Client: The target is single-stranded DNA-binding protein from an unclassified Fusobacterium.

Target sequence: MKLNNVNLIGRLTWDPEFNMSQSGSDYCKFSIAVNRPFKTDEADFIKCVAFGVKADIIKKYVHKGDRVGVSGRLQMGRYKIKDETRITYSVVVEAIELLSPKNKEIAQTNNDSWDDEDFPFL

Starting binder: MIEELKEQYNEDPDNAIAMITMIADDFGAEGKYEAAKEVQAIADKMVDMIYKNMSEEELEALLKRVVAILEAQ

The predicted pose of the binder on its target:
């Protein structure tokens, strides 16, 4: 990727959608809510798609409300329905970082009493 | 449109899949759930066929199915 890079932090607006595939390496679609810098009660909803290993990570660990960091490229789609041209955008994920503390197992039996302290190294 | 999708696929197959899934999302947002489901199924099939070294004829057949769905709307 030369000069096409998107870096975002946001929370999933619903559970990710996964493709039905026999081959093991899959893709998934998700949307993240990204808050505006100075209006924290407003969010931009950014569609993302992840392939391969990144999709597998999301399948295993990421759910609605989870906070993630996304690095990727902006993909435009252009298509026509009848005489109308449609333009749409999505981020194709190149790297994902899990930021939600609950990705750490919270069993009451707990490995650790201090779950937040372990989050950063996931 | 077929030629644009073929160019995107040849550059990186993920580009074509991303575009096709965007089309499905747009149909879902408009309440066109049958079209969204059909387009999404084509994206799924394309992923499976990539692991089978999809021929150019097979790729074109999948892309023609996407275009036919768009034309039916």
């Amino acid at each position: 990727m030369k000069l096409n890079n998107v870096n975002l932090i946001g929370r999933l607006t619903w559970d990710p959608e996964f493709n039905m595939s026999q081959s093991g390496s899959d893709y998934c679609k998700f949307s993240i809510a990204v808050n505006r810098p100075f209006k924290t009660d407003e969010a931009d909803f950014i569609k993302c798609v992840a392939f391969g290993v990144k999709a597998d990570i999301i399948k295993k660990y990421v759910h609605k409300g989870d906070r993630v960091g996304v690095s990727g490229r902006l993909q435009m789609g252009r298509y026509k329905i009848k005489d109308e041209t449609r333009i749409t955008y999505s981020v194709v994920v190149e790297a994902i970082e899990l930021l939600s503390p609950k990705n750490k197992e919270i069993a009451q039996t707990n490995n650790d009493s201090w779950d937040d302290e372990d989050f950063p190294f996931l | 449109m077929i030629e644009e999708l073929k160019e995107q696929y040849n550059e990186d197959p993920d580009n074509a899949i991303a575009m096709i899934t965007m089309i499905a999302d747009d149909f879902g947002a408009e309440g066109k759930y049958e079209a969204a489901k059909e387009v999404q199924a084509i994206a799924d099939k394309m992923v499976d066929m990539i692991y089978k070294n999809m021929s150019e004829e097979e790729l074109e057949a999948l892309l023609k199915r996407v275009v036919a769905i768009l034309e039916a709307q």

Consultant: All structures and binding changes here are computed predictions, not laboratory measurements.

Client: Does the binder edit M22→E favour binding or disfavour it?

Consultant: It is predicted to disfavour it. In the parent, the best design so far, this helix 2 methionine lies against target Q75, G77, T88, Y89 and S90. Glutamate leaves no reliable binding arrangement, perhaps because partly burying a charge there is costly.

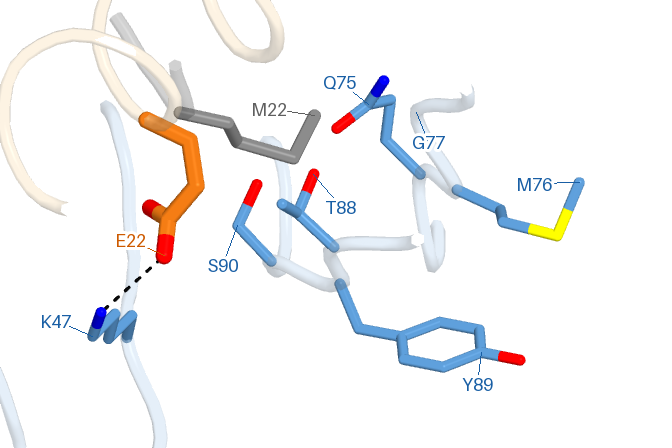
M22→E near target Q75, T88 and S90, with the old side chain gray, the new one orange and target residues blue. These views use one predicted model apiece and draw its polar contacts as dashes; only those that persist from model to model count as bonds in the text.

Client: Is binding increased, decreased or unchanged by A24→L?

Consultant: Decreased, in the prediction. This helix 2 alanine has no consistent target contact. Leucine reaches target K29, but binder D25 stops resting against that lysine and binder Q40 loses its hydrogen bond to it. The added bulk seems to displace better partners.

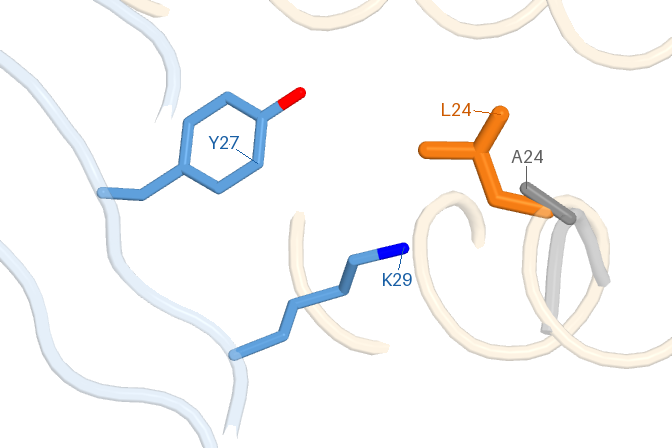
A24→L with target Y27 and K29.

Client: If we swap in T21→R, does the binder hold on any differently?

Consultant: Yes, it is expected to hold far less well. The helix 2 threonine nestles against target K29, whereas arginine yields no trustworthy complex. A long, positive side chain probably both crowds and repels the lysine.

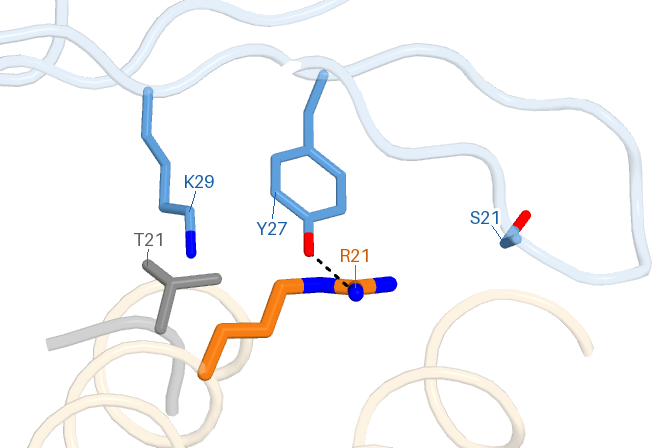
T21→R with target S21, Y27 and K29.

Client: How does M19→F affect the thermodynamic favourability of binding?

Consultant: It is essentially unaffected in the model. Phenylalanine keeps this helix 2 methionine's contacts with target G77 and R78 and adds Y79. The ring fits, but the extra hydrophobic surface brings no clear gain, so the parent stays.

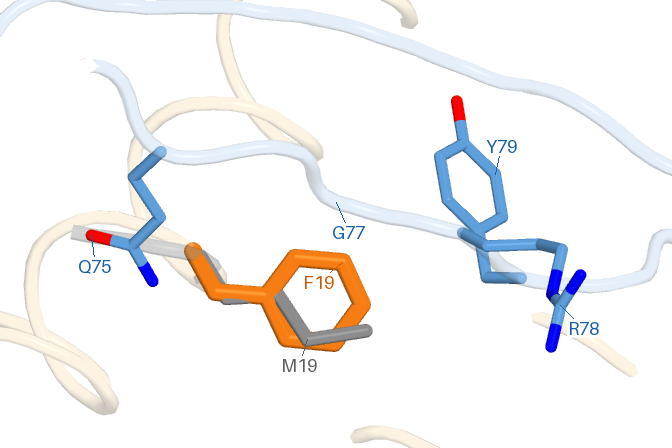
M19→F with target G77, R78 and Y79.

Client: Does Y51→G favour binding or disfavour it?

Consultant: Neither, the prediction suggests. This loop tyrosine leans on target S25, and glycine makes no lasting contact, so the ring appears dispensable. We keep the parent.

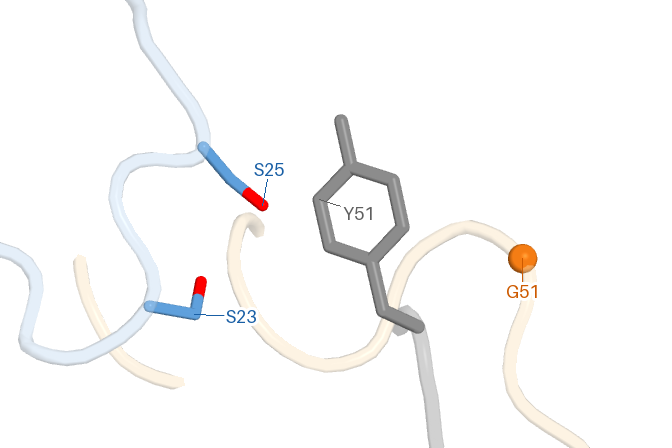
Y51→G with target S23 and S25.

Client: How would you classify the effect of E30→K on binding?

Consultant: As a large predicted decrease. The helix 2 glutamate forms a salt bridge with target R86; with lysine, no dependable complex emerges. Reversing the charge likely turns attraction into repulsion, especially with binder K32 already near that arginine.

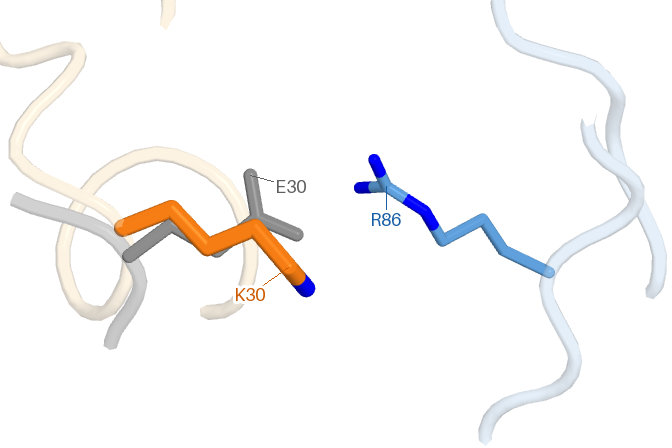
E30→K with target R86.

Client: Does the A18→Y variant hold the target any differently?

Consultant: Yes, its modelled hold is much weaker. This helix 2 alanine only grazes target V49, F51, Q75 and V92, which might suggest room to fill. Yet tyrosine leaves the binder without a convincing placement, so the space is probably too tight for a ring.

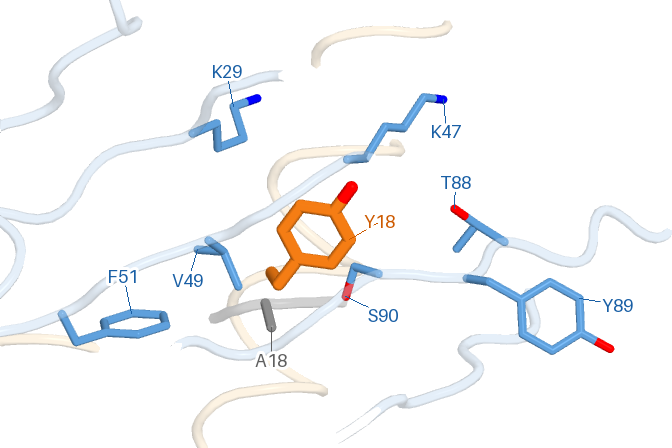
A18→Y with target V49, F51 and neighbouring strand residues.

Client: What does D14→E do to the favourability of binding?

Consultant: It goes up in the prediction. Like aspartate, glutamate at this helix 2 position touches target F51, but it also forms a salt bridge with target R73, plausibly thanks to its longer reach. Binder A18 settles against target V49 too, while binder D26 loses its salt bridge to target K47. This becomes the parent.

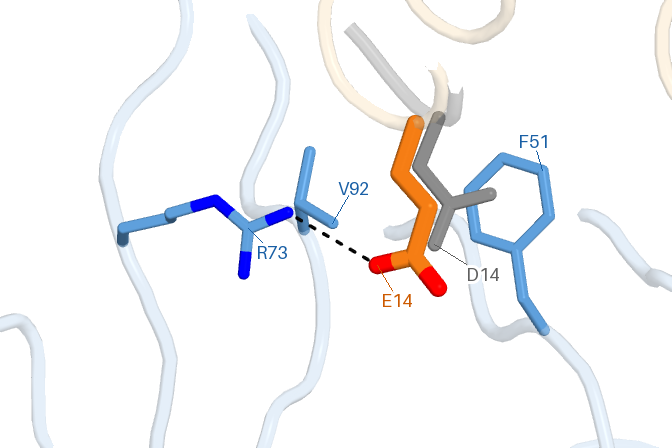
D14→E with target F51, R73 and V92.

Client: Is M19→N favourable or unfavourable for binding?

Consultant: Favourable, as computed. In this parent, the methionine lies along target G77, R78 and Y79. Asparagine gives up R78 and Y79 but hydrogen-bonds to target Q75 and the backbone of G77. Since phenylalanine made little difference earlier, this stretch of strand seems to reward polar pairing over bulk. N19 joins E14 in the parent.

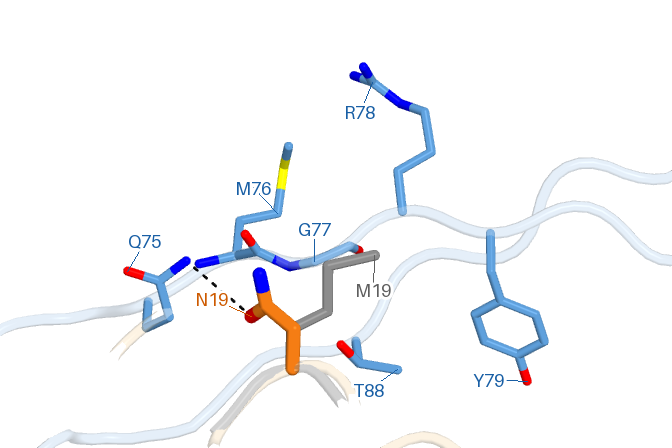
M19→N with target Q75, G77, R78 and Y79.

Client: Would you class binding with D12→P as increased, decreased or unchanged?

Consultant: Decreased, according to the model. This loop aspartate now has its own salt bridge to target R73. Proline makes no stable contact, and binder E14 loses its bridge to R73 as well. The missing charge may be responsible, though proline could also reshape the loop leading into helix 2.

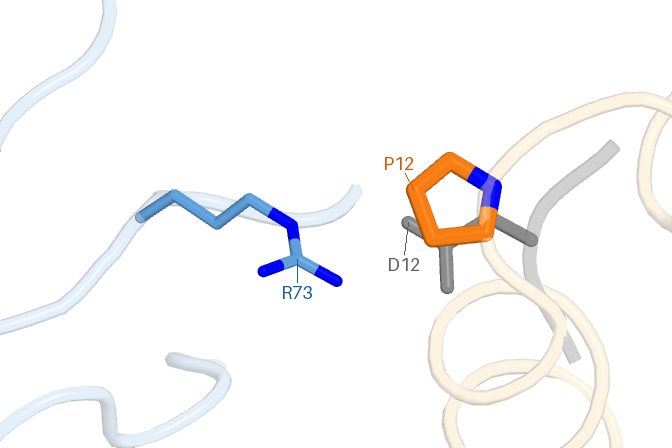
D12→P with target R73.

Client: If we swap in T21→S, does the hold change?

Consultant: Yes, it is predicted to loosen. Serine retains threonine's hydrogen bonds to target K29 and adds one to target Y27, but no longer fits snugly against the lysine. Threonine's methyl group seems to matter. Taken with the arginine candidate, this points to a narrow size preference.

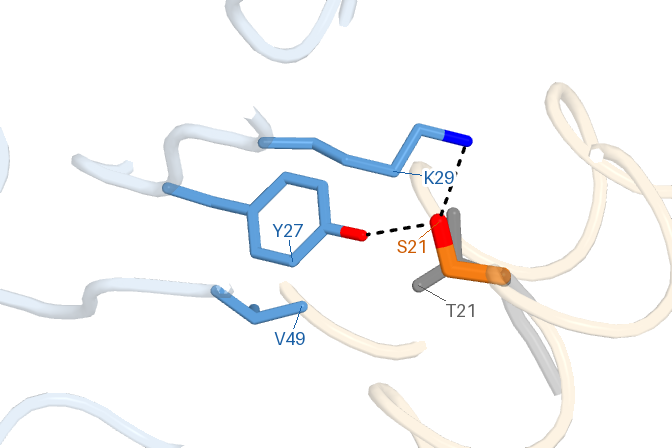
T21→S with target Y27, K29 and V49.

Client: How is the favourability of binding affected by A43→I?

Consultant: Hardly at all, by the prediction. This helix 3 alanine just brushes target Y27, and isoleucine makes fuller contact. Meanwhile, binder T21 trades its hydrogen bonds with target K29 for one with Y27. Gains and losses may cancel, and the parent stays.

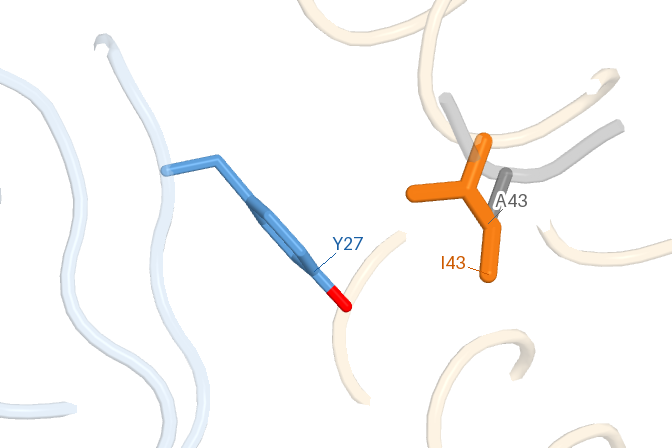
A43→I with target Y27.

Client: Does Q73→P favour binding or disfavour it?

Consultant: The model says it disfavours it. The binder's C-terminal glutamine rests on target I81, while proline only skims target K82. Losing that contact at the rim is a possible cause, though the contacts offer little more explanation.

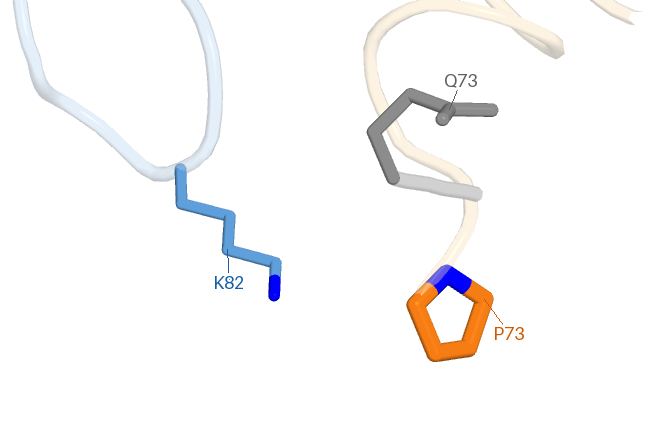
Q73→P near target K82, with the old binder laid onto the new pose.

Client: How would you classify binding with M22→R?

Consultant: Greatly decreased, in the prediction. Methionine here sits against target K47, T88 and S90. Arginine hydrogen-bonds to S90 but brings positive charge close to K47, and binder N19 loses its contacts with target Q75. Glutamate also fared worse, so the site appears to prefer an uncharged, hydrophobic side chain.

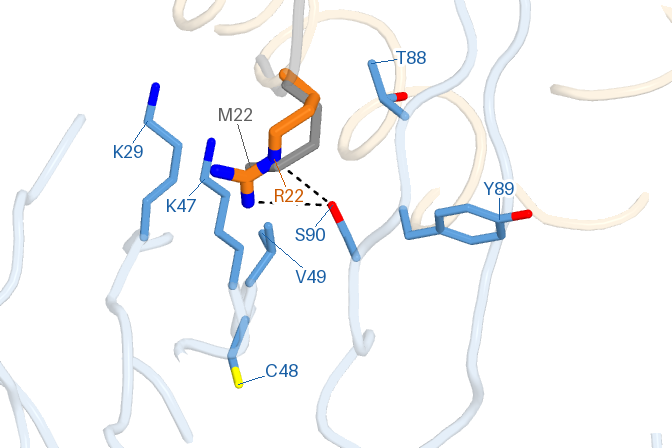
M22→R with target K47, T88 and S90.

Client: Does the binder hold on any differently with Y51→A?

Consultant: Not really; the expected hold is about the same. In this parent, the tyrosine only glances off target D26 and G52, and alanine scarcely reaches target S25. As with glycine, removing the ring seems to cost little. The parent is retained.

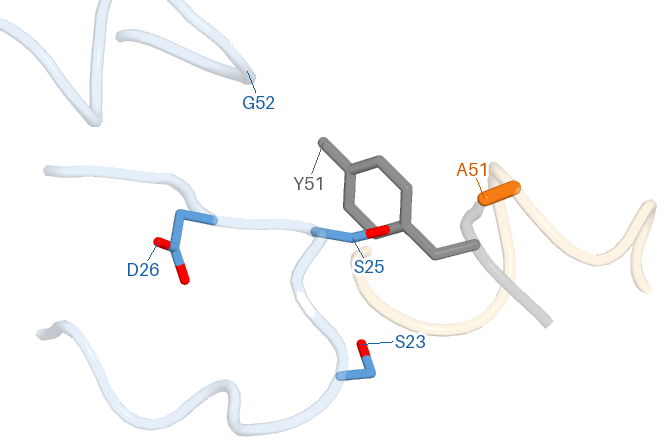
Y51→A with target S25, D26 and G52.

Client: What happens to the favourability of binding with V47→N?

Consultant: It is predicted to rise. The helix 3 valine lies against target Y27. Asparagine preserves that contact and adds a hydrogen bond to the backbone of target S25, while binder D44 gains one to the backbone of target M20. An amide probably suits this spot because it can pair with exposed loop backbone, which valine's side chain cannot. This edit is carried forward.

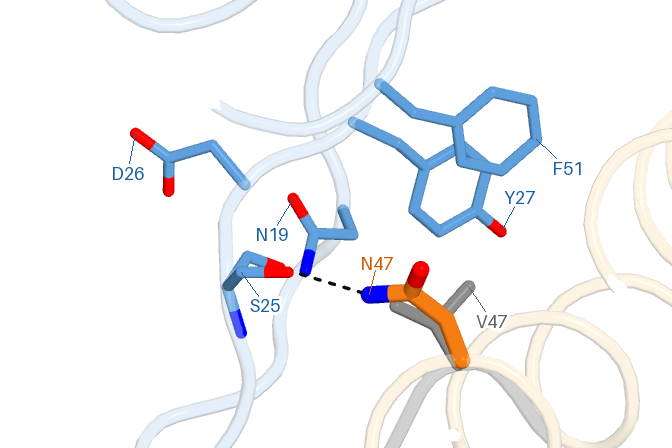
V47→N with target S25 and Y27.

Client: Which design is best overall?

Consultant: The one combining D14→E, M19→N and V47→N. Its predicted binding is far better than that of the start, and its interface is modelled with confidence.

Final binder: MIEELKEQYNEDPENAIANITMIADDFGAEGKYEAAKEVQAIADKMNDMIYKNMSEEELEALLKRVVAILEAQ

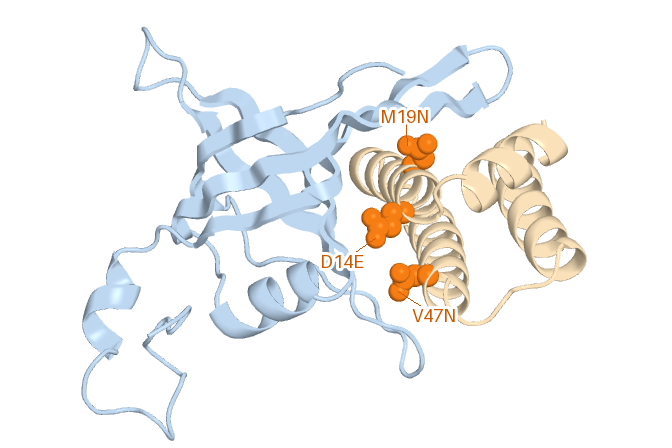
The whole final complex, with the target pale blue, the binder pale orange and side chains that differ from the start as orange spheres.

Client: What does this target want from a binder?

Consultant: The predictions favour a helix laid across its strands, with acidic side chains meeting its basic ones: binder D12 and E14 at target R73, and binder E30 at target R86. Between them, they favour close-fitting residues: a small A18 against target V49, T21 against target K29, and hydrophobic M22 against target K47, T88 and S90. Short amides do well where target backbone is available, with binder N19 at G77 and binder N47 at S25.

Binder D25, Q40 and D44 add polar contacts around target Y27, K29 and K47, while binder I23, F27 and L70 cover target Y79 and I81, though no candidate tests these positions. Binder position 51 tolerates small residues, and extra hydrophobic bulk at 19 or 43 brings no clear benefit.

The predictions argue against bulky replacements at binder positions 18 and 24, arginine or serine at 21, either charge at 22, positive charge at 30, and proline at 12 or 73.